The target was a YlxR domain-containing protein from the Terrabacteria group.

Target sequence: MARKKKIPVRTCLGCQEKQSKRELVRIVRTPESEIKLDPTGKANGRGTYVCPSEDCLEKALKKDKLKKALNTGVSEEEKEKIRTEWDQFQK

Starting nanobody, numbered sequentially along its chain: QLQLVESGGGLVQAGGSLRLSCTASGSTKLMGWFRQGPGKEREFVAYIFVKGGYTYYADSVKGRFTISRDNAKNTLYLQMNSLKSEDTAVYYCAAIPAGSRTLDLVWGKGTRVTVSS

In silico complex, binder last:
Amino acid sequence: MARKKKIPVRTCLGCQEKQSKRELVRIVRTPESEIKLDPTGKANGRGTYVCPSEDCLEKALKKDKLKKALNTGVSEEEKEKIRTEWDQFQK
Amino acid sequence: QLQLVESGGGLVQAGGSLRLSCTASGSTKLMGWFRQGPGKEREFVAYIFVKGGYTYYADSVKGRFTISRDNAKNTLYLQMNSLKSEDTAVYYCAAIPAGSRTLDLVWGKGTRVTVSS
Repeated sequence: MARKKKIPVRTCLGCQEKQSKRELVRIVRTPESEIKLDPTGKANGRGTYVCPSEDCLEKALKKDKLKKALNTGVSEEEKEKIRTEWDQFQK
Repeated sequence: QLQLVESGGGLVQAGGSLRLSCTASGSTKLMGWFRQGPGKEREFVAYIFVKGGYTYYADSVKGRFTISRDNAKNTLYLQMNSLKSEDTAVYYCAAIPAGSRTLDLVWGKGTRVTVSS
């Protein structure tokens, strides 16, 4: 019996370091074009990953990083929504 | 080590309501419900952020199920209304521990819900 348990590696959009997917917080664009924080990875849609630190979040929100990663425009209101969700998730 | 204990499962007629509870033995930063129906894979139902109360629901349960928490009792709830036969499943509580370095979920042992016609 083969036991195949591979934890995918992803690159943090903020700091560009590679980490196990389980150590990163997902930001997703849903099929309804809602942009949200998705810590469980269960939301449908195109996603990108960020280390669970405020520094990495702010780096990820700079310039066009989210726009390129999610292939959609991201408004300042949507960025602020992500910051709010981040604060609600972090302790 | 974090432990999750579910309760509230049982037999209910279609169209009825049921409320599930899950008590956590320690601090969490996210809690949620998953379910596994007969012959099906485990599927996501809902989660809630412990701080701030942000919720997310699977499409199949939106408008019928409500996830909530009692912070003082460290207890997660799932209010299930307008139940259908396809809601029959073992329901699992899941959580991310507050101090965890990863986003891995800790799982309860589950509580069975049977919806009869």

All structures and binding outcomes described here were computed, and none was measured.

The first mutant put tryptophan in place of Phe49, in the nanobody's CDR2 loop, and ranked worse than the starting design. Neither molecule could be placed on the target with confidence, so there were no contacts to explain the difference. The starting design remained the reference, the best design so far and the basis of the next mutant.

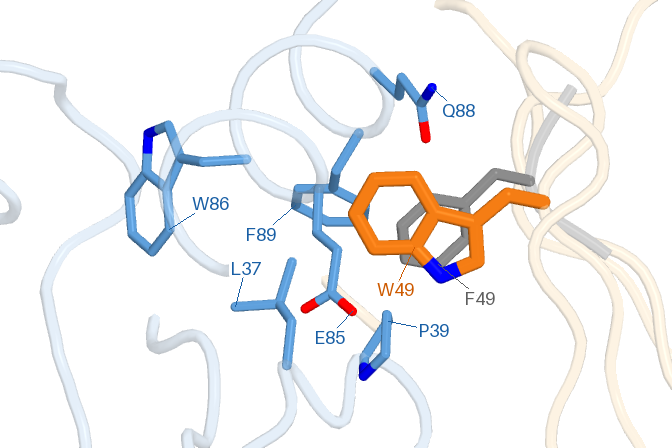
Tryptophan (orange) in place of Phe49 (gray), with target residues in blue, including Leu37, Pro39, Gln88 and Phe89. These views use one predicted model apiece and draw its polar contacts as dashes; the text follows the consensus of the predictions, so the two can differ.

With proline in place of Thr102, in CDR3, the design ranked better. A confident binding pose emerged, with Pro102 nestled against the target's Leu24, Val25, Pro52 and Phe89. Proline's nonpolar ring suits such a hydrophobic patch, and its restricted backbone may also have steadied the loop. This mutant became the reference.

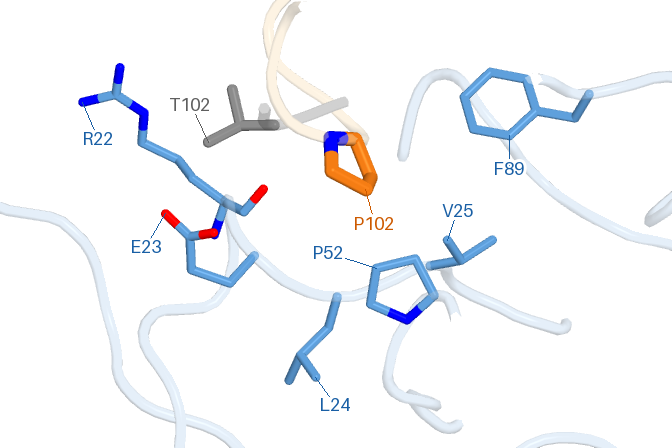
Proline in place of Thr102, with target residues Leu24, Val25, Pro52 and Phe89.

One position along, asparagine in place of Leu103 ranked worse. Leucine had rested against the target's Lys21, Pro39 and Thr40, and without it the pose became uncertain again. In this background, a polar amide was probably a poor substitute for leucine's hydrophobic surface.

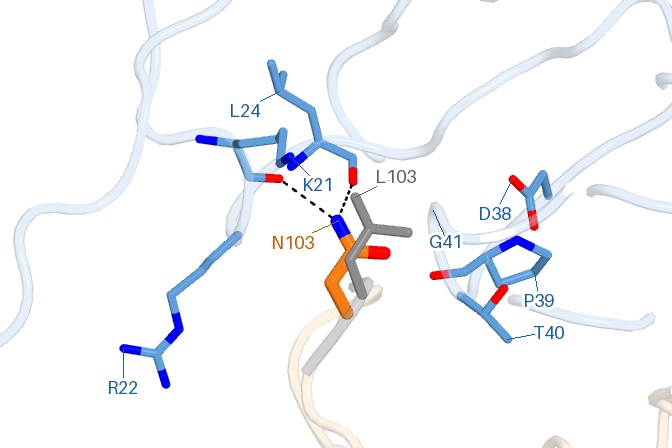
Asparagine in place of Leu103, with target residues Lys21, Arg22, Pro39 and Thr40.

The next mutant combined histidine in place of Leu30, tyrosine in place of Phe49 and aspartate in place of Tyr56, and it ranked far worse. In the reference, Leu30 of CDR1 had touched target Pro39, Phe49 had lain against target Leu37, Pro39 and Phe89, and Tyr56 had leaned on target Lys36. No reliable pose remained. Adding polar groups to a largely nonpolar contact may have been costly, but no single mutation could be blamed.

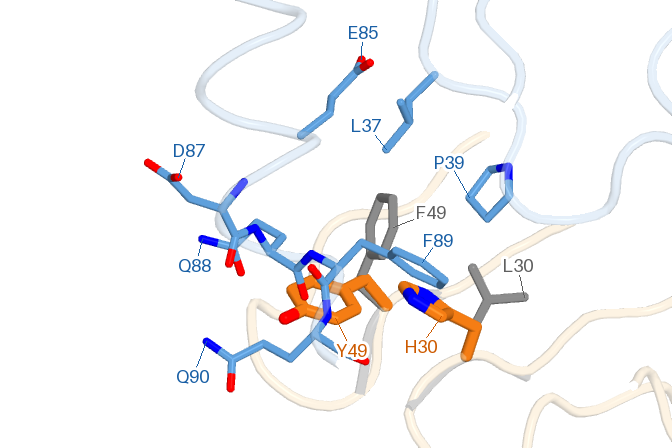
Tyrosine in place of Phe49 and histidine in place of Leu30, with target residues Leu37, Pro39 and Phe89.

Tyrosine in place of Leu30, alanine in place of Gly52 and asparagine in place of Arg101 together also ranked far worse, leaving the pose unresolved. Besides Leu30's contact with target Pro39, the reference had a backbone hydrogen bond from Gly52 to target Gln88. Its Arg101 formed a salt bridge with target Glu23, despite the nearby positive charge of target Arg22. Extra bulk, reduced backbone freedom and the lost charge pair were all plausible causes.

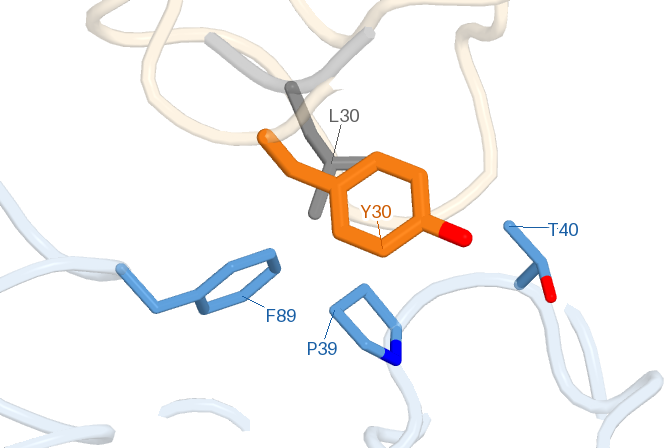
Tyrosine in place of Leu30, with target residues Pro39, Thr40 and Phe89.

A mutant with glutamate in place of each of Lys29, Lys51 and Gly99 ranked far worse and had no dependable pose. Lys29 had packed against target Phe89, Lys51 had only grazed target Gln88, and Gly99 had lacked a consistent partner. The large shift toward negative charge may have suited the target's acidic residues poorly, although the individual effects could not be separated.

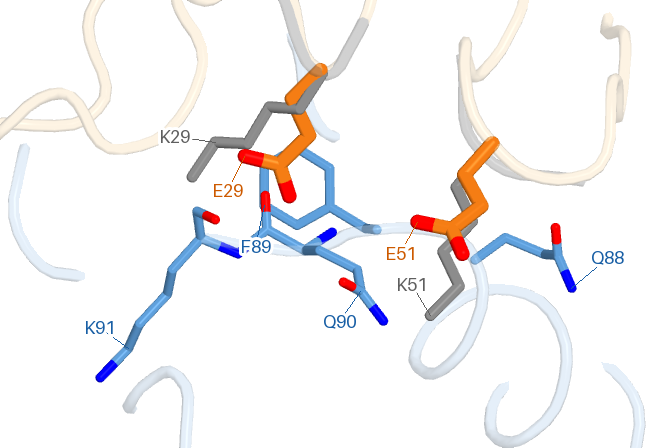
Glutamate in place of Lys29 and of Lys51, with target residues Gln88, Phe89, Gln90 and Lys91.

On its own, histidine in place of Lys29 ranked far worse. Where lysine had lain against target Phe89, the mutant offered no trustworthy arrangement at all. Lysine has a long, flexible hydrocarbon stem and a positive tip, and the shorter, mostly neutral histidine may have lacked the reach or charge this CDR1 position needed.

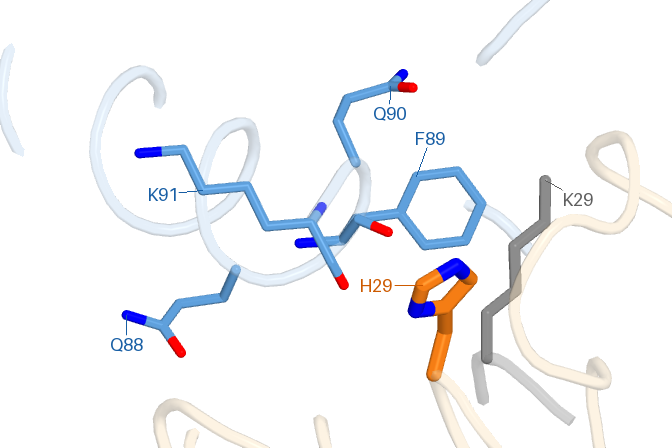
Histidine in place of Lys29, with target residues Gln88 through Lys91.

Next came methionine in place of Tyr54, aspartate in place of Tyr56 and asparagine in place of Leu103, a combination that ranked far better. Met54, in CDR2, kept tyrosine's contacts with Thr84 and Gln88 on a target helix, adding packing against Glu85 and a backbone hydrogen bond to Gln88. Asp56 turned simple contact with target Lys36 into a salt bridge, though it sat near the negative charge of target Glu34. Asn103 only skimmed the target around Lys21, Pro39 and Thr40, where leucine had packed.

Elsewhere, Lys51 gained a salt bridge to target Asp87 and Gly53 a backbone hydrogen bond to target Gln88, while Tyr47 lost its hydrogen bond to the backbone of target Leu37 and Ile96 left target Pro39. A better fit of CDR2 along the helix was a likely explanation. Asp56 and Asn103 had both appeared in lower-ranking mutants, a reminder that a mutation must be judged in context. All three mutations passed into the new reference.

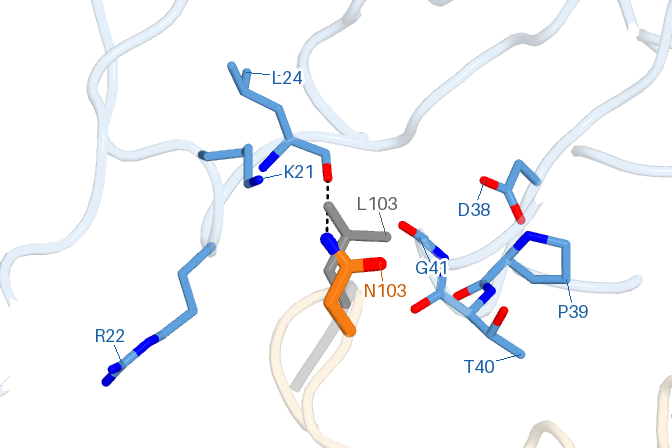
Asparagine in place of Leu103, with target residues Lys21, Arg22, Leu24, Pro39, Thr40 and Gly41.

Serine in place of Lys51, joined by threonine in place of Pro102 and leucine in place of Asn103, ranked worse. Ser51 touched target Lys91 but gave up lysine's bonds to target Asp87. Thr102 met target Arg22 instead of the patch around Leu24 and Val25, and Arg101 lost its packing on target Arg22 and Glu23. Leu103 gained a backbone hydrogen bond with target Arg22 and contacts with target Val25 and Phe89, apparently too little to compensate.

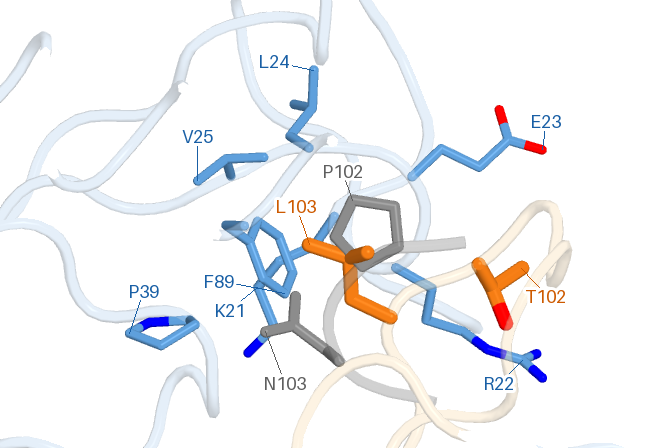
Leucine in place of Asn103 and threonine in place of Pro102, with target residues Arg22, Leu24, Val25 and Phe89.

When glutamine was put in place of Phe49, the design ranked far worse. The phenyl ring had sat among the target's Leu37, Pro39, Glu85, Gln88 and Phe89, whereas the mutant could not be confidently positioned. Together with the tryptophan result, this suggested a site that preferred a nonpolar side chain of about phenylalanine's size.

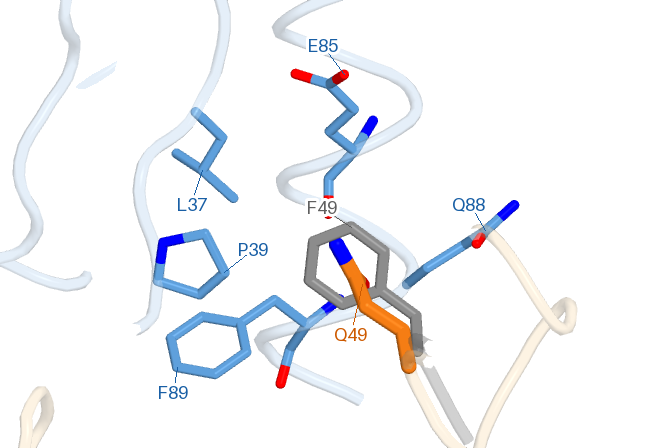
Glutamine in place of Phe49, with target residues Leu37, Pro39, Glu85, Gln88 and Phe89.

Tyrosine in place of Ile96, near the start of CDR3, likewise ranked far worse. Isoleucine had pressed against target Phe89, and tyrosine left no well-defined pose. With other binder residues already gathered around that target ring, there may have been no room for a larger side chain bearing a hydroxyl.

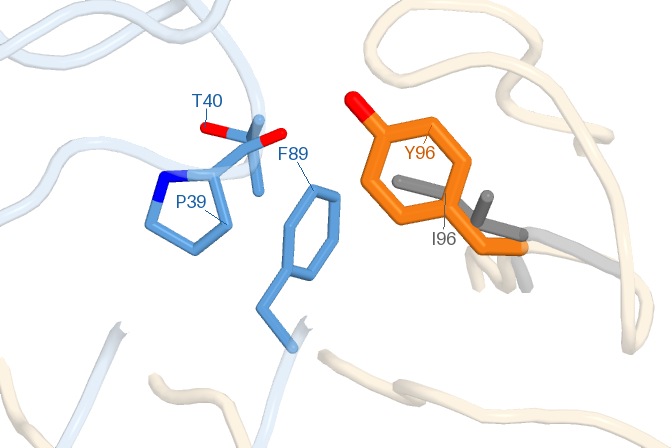
Tyrosine in place of Ile96, with target residues Pro39, Thr40 and Phe89.

Restoring tyrosine in place of Asp56 gave a mutant that ranked worse. Tyrosine touched the target's Lys36, Lys81 and Glu85 and hydrogen-bonded to Glu85, while the binder's Tyr47 gained a hydrogen bond to target Lys36. These contacts seemed worth less than aspartate's salt bridge to that lysine. This mutant also differed from the earlier lone asparagine mutant only by Met54, yet had a confident pose, which pointed to a contribution from methionine too.

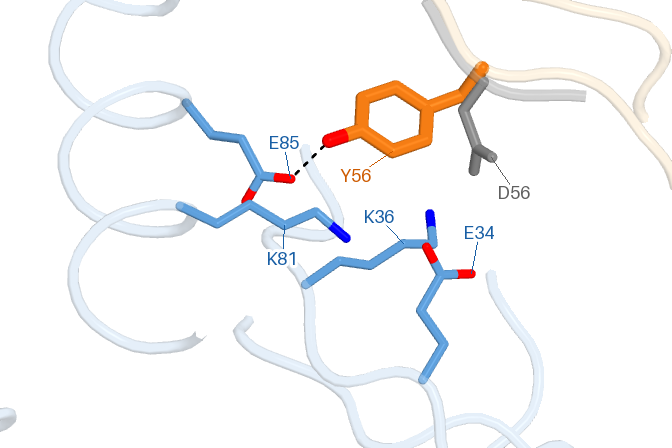
Tyrosine in place of Asp56, with target residues Glu34, Lys36, Lys81 and Glu85.

Leucine in place of Lys51 ranked worse. Lysine had formed a salt bridge with target Asp87 and a hydrogen bond to its backbone. Leucine, whose side chain can do neither, lay against target Lys91, and Phe49 lost touch with target Leu37. As with serine, losing the positive charge probably mattered.

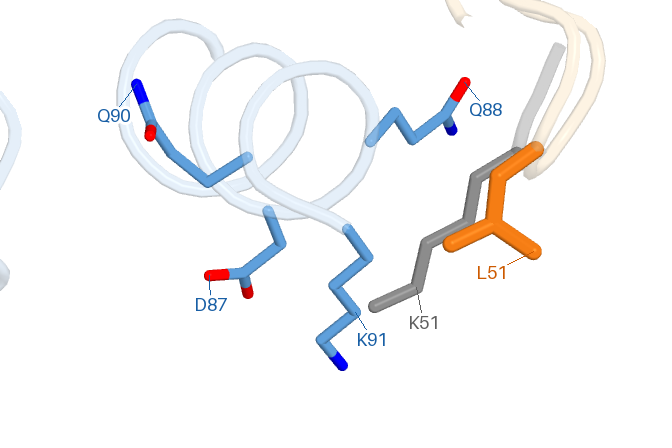
Leucine in place of Lys51, with target residues Asp87, Gln88, Gln90 and Lys91.

With tyrosine in place of Met54, threonine in place of Pro102 and leucine in place of Asn103, the design ranked far worse. Thr102 and Leu103 made the same contacts as in the serine mutant. Tyr54 hydrogen-bonded to target Glu85 but lacked methionine's packing along the helix, and the bonds from Lys51 to target Asp87 and from Gly53 to target Gln88 disappeared. Disturbing CDR2 and CDR3 together likely accounted for the large drop.

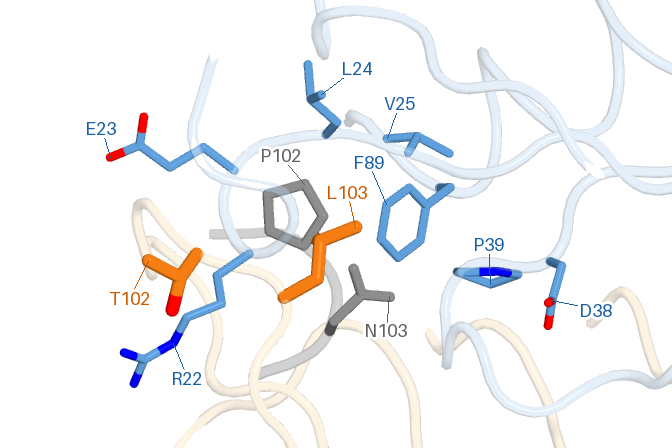
Leucine in place of Asn103 and threonine in place of Pro102, with target residues Arg22, Glu23, Leu24, Val25 and Phe89.

Another mutant carried phenylalanine in place of Tyr47, glutamate in place of Gly52 and asparagine in place of Met54. It ranked far worse and yielded no reliable pose. Tyr47 had rested on target Pro39, Gly52 had brushed target Gln88, and Met54 had covered target Thr84, Glu85 and Gln88. A shorter polar residue and a new negative charge beside this acidic helix may have spoiled the fit, though none of the mutations was tested alone.

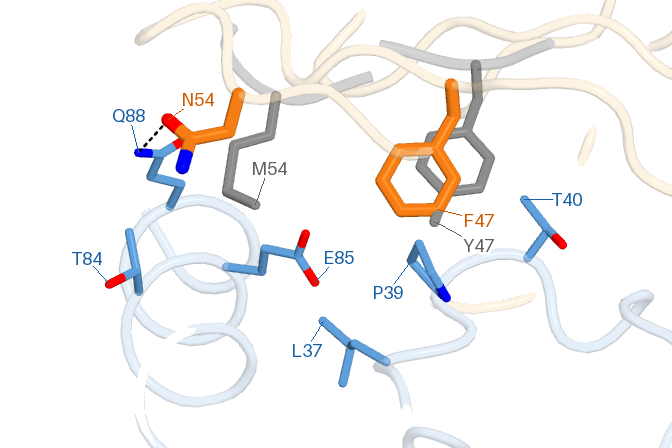
Asparagine in place of Met54 and phenylalanine in place of Tyr47, with target residues Pro39, Thr84, Glu85 and Gln88.

Arginine in place of Lys29 ranked better. It preserved the contact with target Phe89, added a hydrogen bond to that residue's backbone and reached target Lys91. Unlike histidine or glutamate, arginine retains a long stem and a positive charge, and its broad guanidinium group probably found the backbone more easily than lysine's amine did. The mutation was kept.

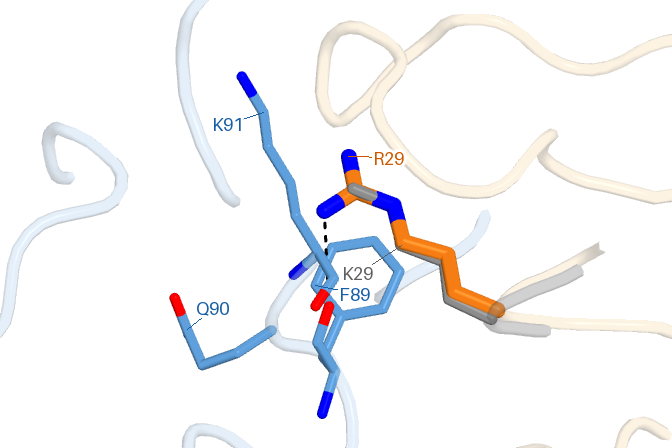
Arginine in place of Lys29, with target residues Phe89, Gln90 and Lys91.

That mutant was the best overall, ranking far better than the starting design, with a confidently predicted interface. It carried arginine in place of Lys29, methionine in place of Tyr54, aspartate in place of Tyr56, proline in place of Thr102 and asparagine in place of Leu103.

Final sequence: QLQLVESGGGLVQAGGSLRLSCTASGSTRLMGWFRQGPGKEREFVAYIFVKGGMTDYADSVKGRFTISRDNAKNTLYLQMNSLKSEDTAVYYCAAIPAGSRPNDLVWGKGTRVTVSS

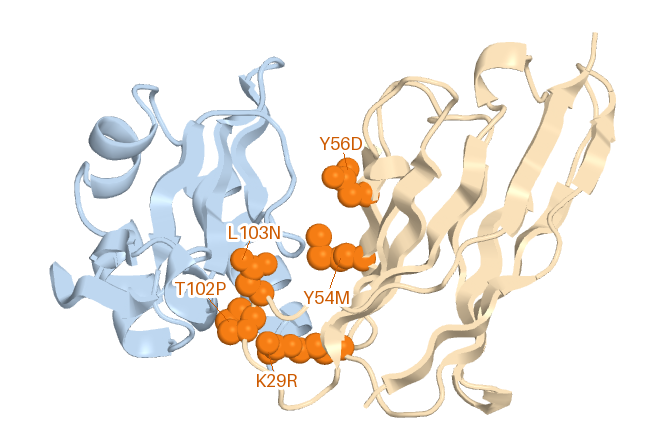
The whole final complex, with the target pale blue, the binder pale orange and side chains that differ from the start as orange spheres.

The predictions favored a binder with a closely fitted hydrophobic center. Phe49 covered the target's Leu37, Pro39 and Phe89, flanked by the binder's Leu30, Tyr47 and Ile96, while Pro102 occupied the patch around target Leu24 and Val25. Along the target helix, they favored flexible Met54, with backbone hydrogen bonds from binder positions 53 and 54 to target Gln88.

Around that center, they favored well-placed charges: Lys51 facing target Asp87, Asp56 facing target Lys36, and a long, positive hydrogen-bond donor at position 29, preferably arginine. In the final model Arg101 also paired with target Glu23, and Asn103 shared a backbone hydrogen bond with target Arg22, although neither was shown to help on its own. The changes to avoid, by these predictions, were a larger or more polar residue at binder position 49, a bulky aromatic at 96, histidine at 29, and loss of the charge at 51 or 56, even when the replacement made new contacts.